Mutating a small helical binder for a DUF6869 domain-containing protein

The target is a DUF6869 domain-containing protein from Gammaproteobacteria, and the sequence shown may be one domain of it. The binder is a 64-residue minibinder made of helices joined by short loops.

Target sequence: MNALPELVSAYLIHYRSKDDALAWAYEAVDCAMHDLEHGVSLCLALIEAATNDAEIAYVASGPLEDLLTRVGCAAAEALEAPARRSSKVRLALSCVWLSPKASAYKKWYSLTQQYAYKNQGVGF
Starting binder sequence: NIYEELKEALKDGSMSPRRVLYYLLHYFPISKEIEKKIKKAIENKPSEEEVIEIIEEVEEEEKQ

Backbone model:
Amino acid sequence: MNALPELVSAYLIHYRSKDDALAWAYEAVDCAMHDLEHGVSLCLALIEAATNDAEIAYVASGPLEDLLTRVGCAAAEALEAPARRSSKVRLALSCVWLSPKASAYKKWYSLTQQYAYKNQGVGF
Amino acid sequence: NIYEELKEALKDGSMSPRRVLYYLLHYFPISKEIEKKIKKAIENKPSEEEVIEIIEEVEEEEKQ
Repeated sequence: MNALPELVSAYLIHYRSKDDALAWAYEAVDCAMHDLEHGVSLCLALIEAATNDAEIAYVASGPLEDLLTRVGCAAAEALEAPARRSSKVRLALSCVWLSPKASAYKKWYSLTQQYAYKNQGVGF
Repeated sequence: NIYEELKEALKDGSMSPRRVLYYLLHYFPISKEIEKKIKKAIENKPSEEEVIEIIEEVEEEEKQ
């Protein structure tokens, strides 16, 4: 795995330009969304590196949703402190869709209600 | 076909509007015009109807 800042940069550049040479970053991020520690760290880095609400919503609907779905409740628990500290994390969480049957659903829903984000045009 | 499957997933709630748009960006050949439309839609709380229209536009461009 490349250094975290390099992977984060490549992933977002891939979104912005669809440069096939950067497709490895999409694959690397997808792969990391099966691991609690690495997946949470990477999602937070992606959210903080995002330059606008569209990029935050993109990260939320892809890797963040995958992390919450695949890792489950432990990932939602790990995101509580970041959600307290960062409006970007709160916005990202508000853009996620989870099945009511998902193990992370109750904790994720609680986070979205406890730290509600009111930015129009992005959140659910 | 895959376009109808995406529309059905959207209608039955298996995939959210944003998730479908994310999928189109990564797995489908799309023009720059559609790419810009998708990115703007992701930002702006896309409706089911808006996403269905985008799916149909992608399918139509593929035929050309």

Every structure and every effect on binding described here was computed, not measured.

The site is mostly helical. On the target's helices lie H14, Y15, Y26, A54, A57, Y58, S61, G62, E65, D66 and C95, while K18 and W97 sit in loops. The patch therefore mixes aromatic rings, small residues, an acidic pair (E65 and D66) and a basic residue (K18). All mutations below are in the binder. Each variant was built on the current lead, which at first was the starting design, and replaced it only if the calculation favored the change.

The first variant combined three mutations in the binder's second helix: R18->L, Y22->K and L25->F. What the old residues touched is unknown, because the model could not place the starting design on the target with any confidence. The combination was favored by the calculation, and all three mutations were carried forward. In the new model, L18 packed against the target's A57 and F124, K22 hydrogen-bonded to Y11 and lay along Y26, Y58 and G62, and F25 packed against Y15, K18 and Y58 while its backbone hydrogen-bonded to K18. A likely reason is that the new nonpolar and aromatic side chains suited a patch rich in rings and small residues, though the three were not separated.

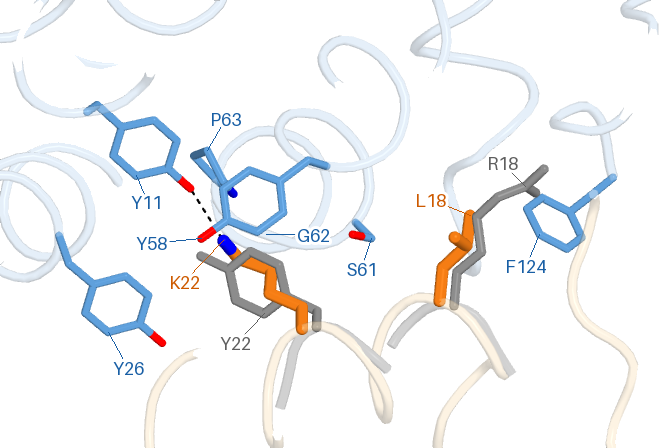
Close-up of R18->L and Y22->K, with the old side chains in gray, the new ones in orange and target residues including Y11, Y26, Y58 and G62 in blue. Here and below, any dashes link polar atoms that lie close in one sampled model; a bond that most other predictions lack is treated as absent in the text.

Next came E35->L and K39->R in the third helix, with N44->D in the loop after it. In the current lead, E35 lay against the target's K18. K39 packed on Y15, and its side chain hydrogen-bonded to the backbone of Y15 and R16. N44 had no lasting contact. The calculation disfavored this variant, so the lead stayed as it was. The model no longer gave a trustworthy placement, so the new contacts are unknown. One plausible factor is that leucine removed a negative charge from beside the positively charged K18.

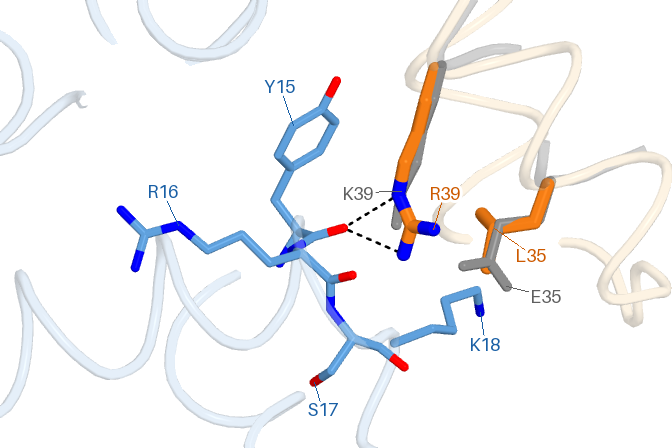
Close-up of E35->L and K39->R near the target's Y15, R16, S17 and K18.

The third variant carried R19->Y and F25->W in the second helix and I30->L in the loop that follows. R19 had formed salt bridges with the target's E65 and D66, and its side chain hydrogen-bonded to the backbone of S61. F25 had packed on Y15, K18 and Y58, with its backbone bonded to K18, and I30 had rested on K18. This combination was strongly disfavored, and none of it was kept. No reliable placement emerged. Tyrosine cannot supply the positive charge that R19 offered to the acidic pair, which may be part of the answer.

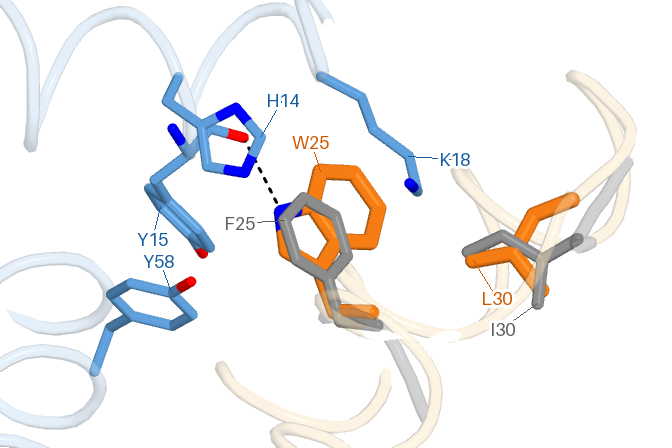
Close-up of F25->W and I30->L, with the target's H14, Y15, K18 and Y58.

Four mutations followed: H26->Q in the second helix, E43->K in the third, K45->N in the next loop and E62->A in the last helix. H26 had packed on the target's Y26 and hydrogen-bonded to Y58, E43 had packed on A54, and K45 on F124. E62 touched nothing lasting. Here the calculation favored the change, and all four became part of the current lead. Q26 now hydrogen-bonded to both Y11 and Y58 and packed on Y26 and Y58. K43 only grazed A54, and neither N45 nor A62 held a lasting contact. Elsewhere, K22 lost its bond to Y11 and the binder's Y27 lost its packing on the target's Y26. Glutamine's polar side chain probably suited the tyrosine hydroxyls, but the gain belongs to the group.

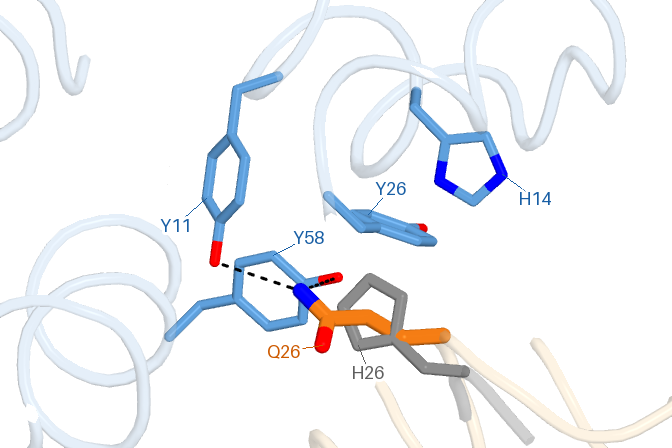
Close-up of H26->Q, with the target's Y11, H14, Y26 and Y58.

The following variant tried S16->V in the first loop, R19->H and K22->Y in the second helix, and I30->W in the next loop. S16 had packed on the target's W97, R19 still held E65, D66 and the S61 backbone, K22 lay on Y58, S61 and G62, and I30 lay on K18. Strongly disfavored by the calculation, the variant was dropped. Its placement was too uncertain to read new contacts. Histidine is a weaker source of positive charge than arginine, so the link to E65 and D66 may have suffered again.

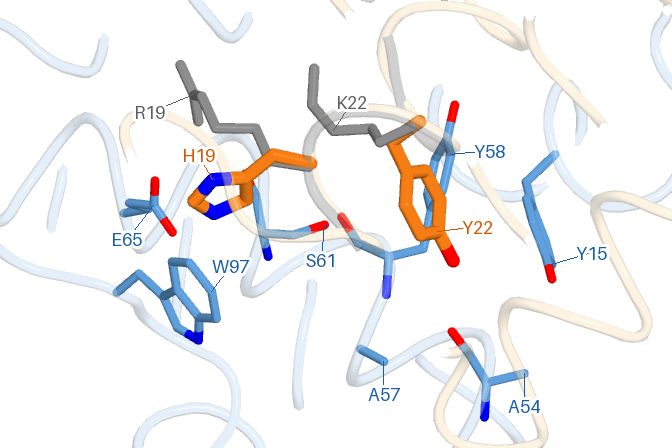
Close-up of R19->H and K22->Y, laid onto the earlier design's pose, with target residues including Y58, S61 and E65.

K22->T, F25->A, Q26->R and K39->D were then made together. K22 had packed on the target's Y58, S61 and G62. F25 had packed on H14, Y15, K18 and Y58, its backbone bonded to K18. Q26 had bonded to Y11 and Y58 and packed on Y26 and Y58, and K39 had held Y15 and the backbone of Y15 and R16. The calculation strongly disfavored the set, and the lead did not change. With so many contacts altered at once, the model lost a dependable placement. Alanine at position 25 offers far less surface than phenylalanine, a probable contributor.

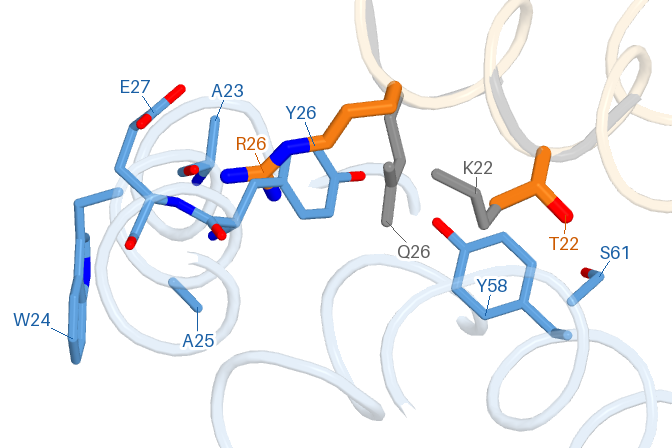
Close-up of K22->T and Q26->R, laid onto the earlier design's pose, with target residues including Y26, Y58 and S61.

Another combination put K22->F and F25->L in the second helix and K39->E in the third. The old residues had the contacts just described. This variant was disfavored, though less heavily than the last, and was not adopted. The binder settled in a shifted position. F22 packed on the target's Y15, A57 and Y58, while L25 kept only its backbone bond to K18 and E39 touched nothing lasting. Q26 gained a bond to the backbone of H14 but lost Y11 and Y26, and L18 left A57. The loss of the aromatic ring at position 25 may have outweighed what F22 gained.

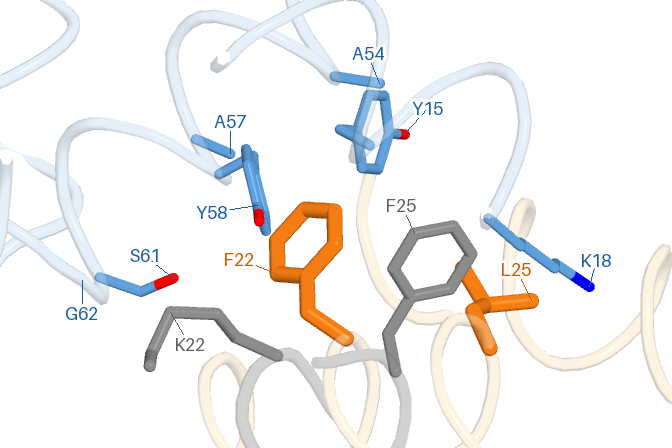
Close-up of K22->F and F25->L, with target residues including Y15, K18, A57 and Y58.

M15->R in the first loop was next, joined by L18->S and K22->I in the second helix. M15 had only grazed the target's W97, L18 had packed on A57 and C95, and K22 on Y58, S61 and G62. The calculation neither favored nor disfavored the result, so the lead was left alone. R15 made no lasting contact, S18 merely brushed S61, and I22 packed on Y58 and S61. S16 gained a bond to E65 and I42 packed on A57, but P17 left W97, and R19 lost E65 and the S61 backbone while coming near the like-charged R70. These gains and losses may roughly have cancelled.

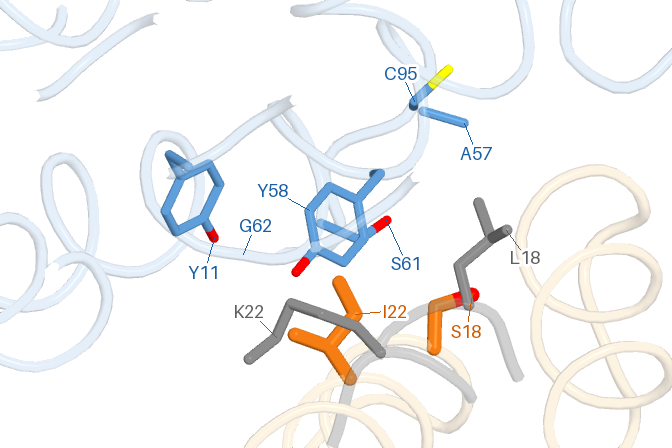
Close-up of L18->S and K22->I, with target residues including A57, Y58, S61 and C95.

The next variant joined P17->K, at the start of the second helix, with F25->Y and K43->F. P17 had packed on the target's W97, F25 on H14, Y15, K18 and Y58 with its backbone bond to K18, and K43 had just touched A54. It was strongly disfavored and set aside. The model gave no placement it could stand behind. Lysine is charged where proline had offered a nonpolar surface to W97, which may have hurt, but the three effects cannot be separated.

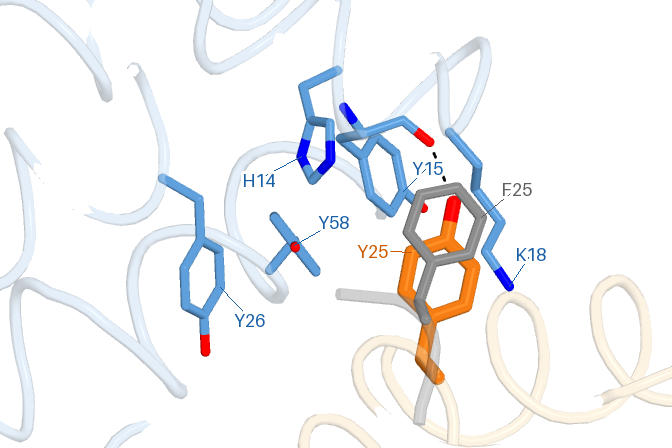
Close-up of F25->Y, with target residues including H14, Y15, K18 and Y58.

F25->W returned in new company, with I30->E in the loop and K39->Y in the third helix. F25 had the same contacts as before, I30 had rested on the target's K18, and K39 had held Y15 and the backbone of Y15 and R16. Once more the calculation strongly disfavored the variant, and the lead stood. No convincing placement was found. Both variants with tryptophan at position 25 had now fared badly, so its greater bulk is a reasonable suspect, though neither tested it alone.

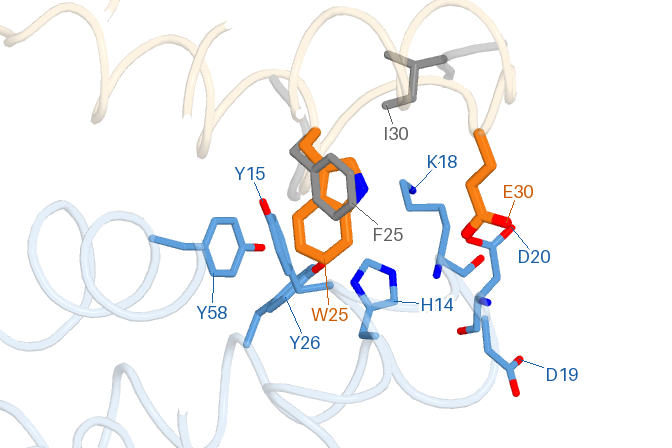
Close-up of F25->W and I30->E, laid onto the earlier design's pose, with target residues including Y15, K18 and Y58.

K22->F also returned, this time with Y27->F in the same helix and K40->E in the third. K22 had packed on the target's Y58, S61 and G62, Y27 had only grazed Y26, and K40 had touched nothing lasting. This version was favored by the calculation, and its three mutations were carried forward. The binder shifted. F22 again packed on Y15, A57 and Y58, F27 packed on H14 and Y26, and E40 stayed free of the target. Q26 now packed on H14 and hydrogen-bonded to both its side chain and its backbone. In exchange, L18 lost A57 and C95, and F25 lost Y58. A second aromatic contact without the loss of F25 may explain the difference from the earlier K22->F variant.

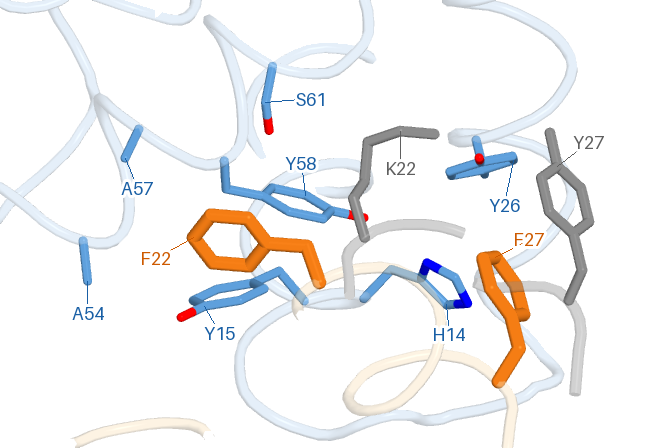
Close-up of K22->F and Y27->F, with target residues including H14, Y15, Y26, A57 and Y58.

The new lead was then given F22->R, F27->V and N45->R. F22 had packed on the target's Y15, A57 and Y58, F27 on H14 and Y26, and N45 had only brushed G123. The calculation strongly disfavored the trio, which was discarded. R22 did find partners: it bonded to Y11 and to the backbone of Y58, and packed on Y58, S61 and G62. V27 reached nothing lasting, and R45 barely met S94. L18 regained A57 and C95 and F25 regained Y58, but Q26 lost every contact with H14. Giving up two aromatic side chains probably cost more than the new polar contacts returned.

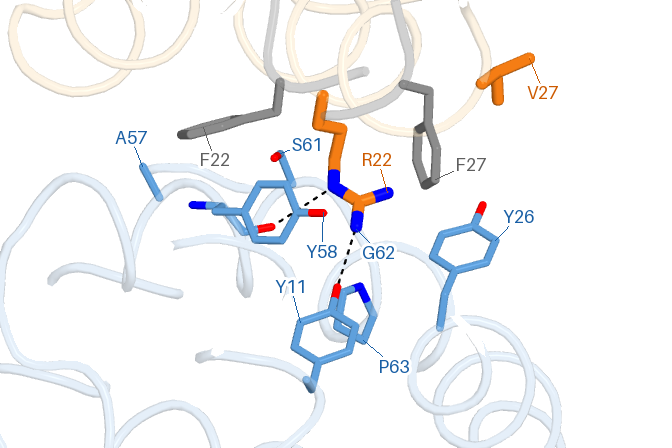
Close-up of F22->R and F27->V, with target residues including Y11, Y26, Y58, S61 and G62.

Three second-helix mutations came next: P17->E, L18->F and F25->M. P17 had packed on the target's W97, L18 had lightly touched S61 and C95, and F25 had packed on Y15 and K18 with its backbone bonded to K18. The outcome was strongly disfavored, and the lead was unchanged. No placement was reliable enough to interpret. Methionine is nonpolar but lacks an aromatic ring, a possible weakness beside Y15, while the other two mutations remain equally open suspects.

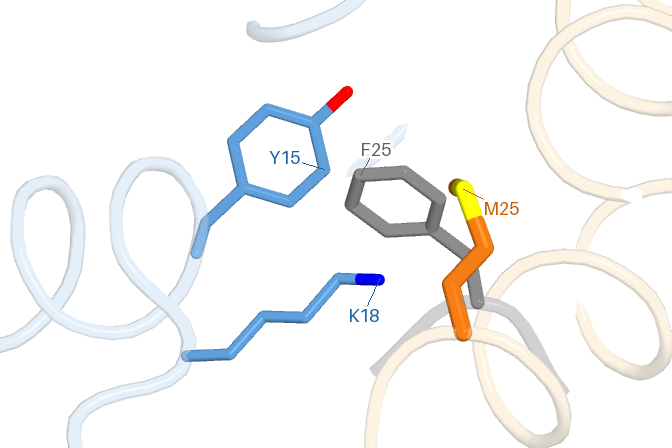
Close-up of F25->M, laid onto the earlier design's pose, with the target's Y15 and K18.

S16->W, K43->F and N44->L enlarged the nonpolar surface in and around the loops. S16 had packed on the target's W97, K43 had brushed G123 and F124, and N44 had brushed G123. Despite its added bulk, this variant was strongly disfavored and went no further. W16 packed on W97 and L98, F43 packed on D53, A54 and F124, and L18 gained S61 and F124. L44 held nothing, and R19 lost its bond to the S61 backbone. The contacts do not account for so large a drop, which is a reminder that more contact need not mean a better prediction.

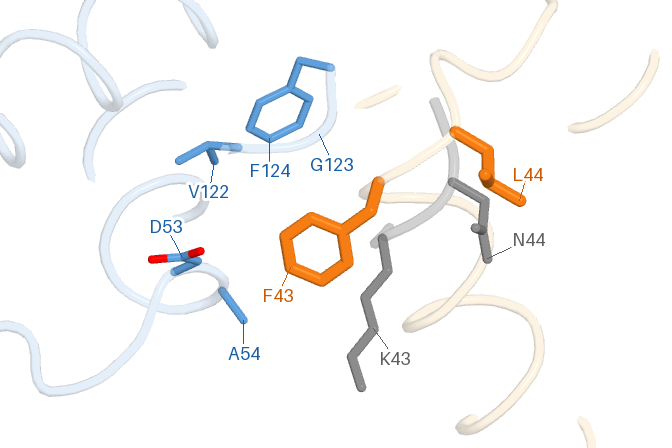
Close-up of K43->F and N44->L, with target residues including D53, A54, G123 and F124.

The next combination was P17->M, Q26->W and N45->H. P17 had packed on the target's W97, Q26 had packed on H14 and bonded to its side chain and backbone, and N45 had brushed G123. The calculation strongly disfavored it, so all three were left out. The model could not settle the binder's position. Tryptophan is much larger and less polar than glutamine and may be a poor substitute in the bonding to H14.

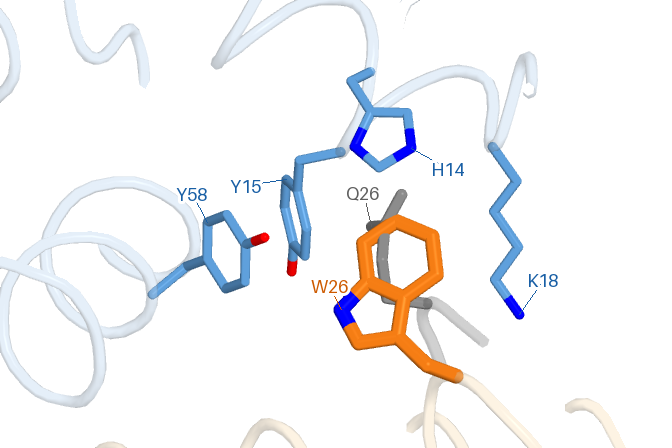
Close-up of Q26->W, with the target's H14, Y15, K18 and Y58.

P17->Q, F25->Y and N44->S followed. P17 had packed on the target's W97, F25 on Y15 and K18 with its backbone bond to K18, and N44 had brushed G123. No real preference came out of the calculation, and the current lead was kept. Y25 reproduced every contact of F25, whereas Q17 and S44 held nothing lasting. Tyrosine keeps the aromatic ring, which may be why it was tolerated in this setting.

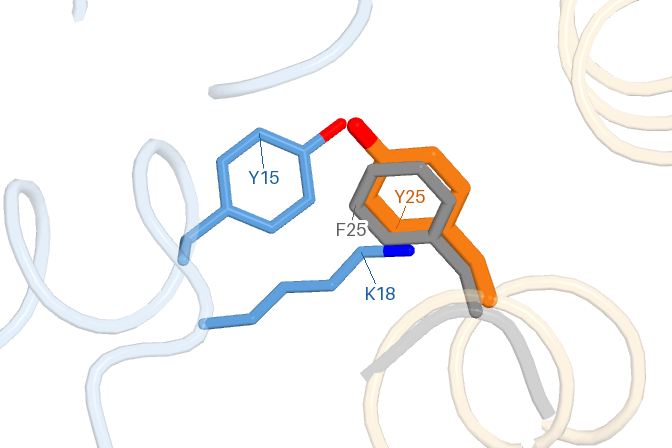
Close-up of F25->Y, with the target's Y15 and K18.

K39->Q in the third helix was paired with E57->L in the fourth. Since the binder had shifted, K39 no longer held the target, and E57 had no lasting contact either. The pair was favored by the calculation, and both mutations entered the lead. Neither Q39 nor L57 touched the target, although L18 packed on C95 again. The contacts at the mutated positions do not explain the gain.

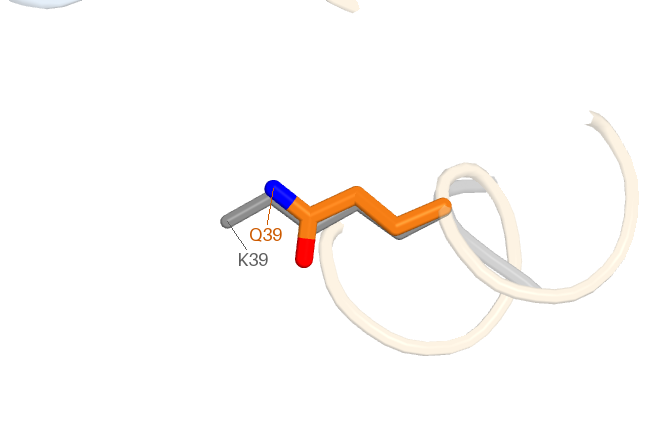
Close-up of K39->Q, where no target residue is close enough to be drawn.

The next variant also worked away from the target, with S14->E in the first loop, S47->T in the last loop and V58->A in the fourth helix. None of the old residues had a lasting contact. The calculation favored this set as well, and all three mutations were kept. The new residues did not reach the target either, so the interface offers no reason for the improvement.

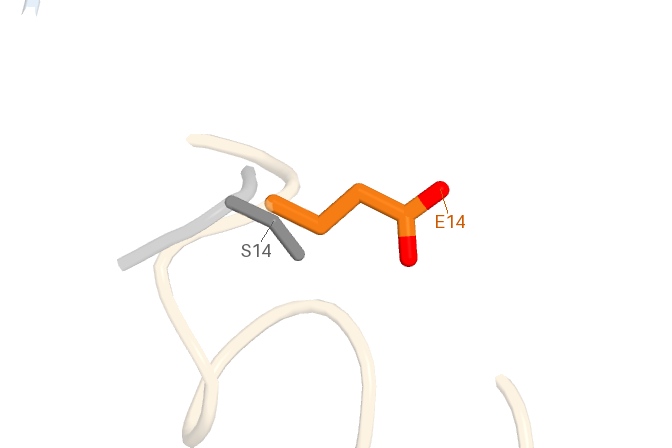
Close-up of S14->E, where no target residue is close enough to be drawn.

The last variant changed three neighbors in the second helix: F22->V, F25->Q and Q26->W. F22 had packed on the target's Y15, A57 and Y58, F25 on Y15 and K18 with its backbone bond to K18, and Q26 on H14, with bonds to its side chain and backbone. It was strongly disfavored, and the lead held. No dependable placement remained. Two aromatic side chains were lost from the center of the contact, a likely reason.

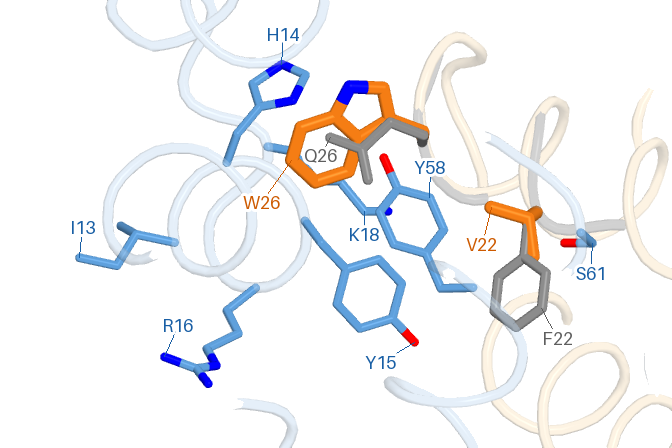
Close-up of F22->V and Q26->W, laid onto the earlier design's pose, with target residues including H14, Y15, K18 and Y58.

The overall best was therefore the lead that had gained S14->E, S47->T and V58->A, and the calculation strongly favored it over the starting design.

Final binder sequence: NIYEELKEALKDGEMSPLRVLFYLFQFFPISKEIEKKIQEAIKNNPTEEEVIEIIELAEEEAKQ

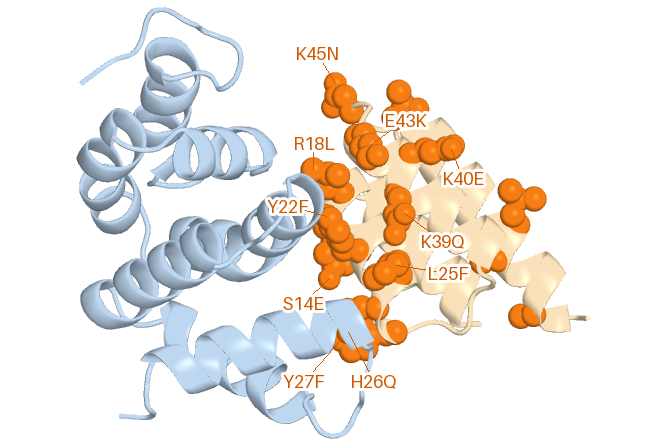
The whole final complex, with the target in pale blue, the binder in pale orange and the side chains that differ from the start shown as orange spheres.

Unlike the starting design, this one was placed on the target with confidence. What the predictions favor is a second helix that carries nearly the whole interface. Positions 22, 25 and 27 favor aromatic side chains: F22 against the target's Y15, A57 and Y58, F25 against Y15 and K18, and F27 against H14 and Y26. At position 25, tyrosine was tolerated in one combination but not in another, while tryptophan, leucine, methionine, alanine and glutamine all appeared in disfavored variants. Position 26 favors glutamine, which can both bond to and pack on H14; arginine and tryptophan fared badly there.

Position 19 favors arginine, whose positive charge pairs with E65 and D66 and whose side chain bonds to the S61 backbone. Position 35 favors a negative charge, since E35 forms a salt bridge with K18 in the final model. At the edge, S16 and P17 pack on W97 and L18 packs on C95. Larger residues at 16 and 18, and a charge at 17, came only in strongly disfavored variants, although serine at 18 and glutamine at 17 were each tolerated in one combination.

The things to avoid are losing the aromatic side chains, removing the charge at 19, and adding bulk in the hope that more contact will help. These lessons keep some doubt, because every variant changed several residues at once. Some predicted gains also came from mutations that never touched the target, so positions outside the interface deserve attention too.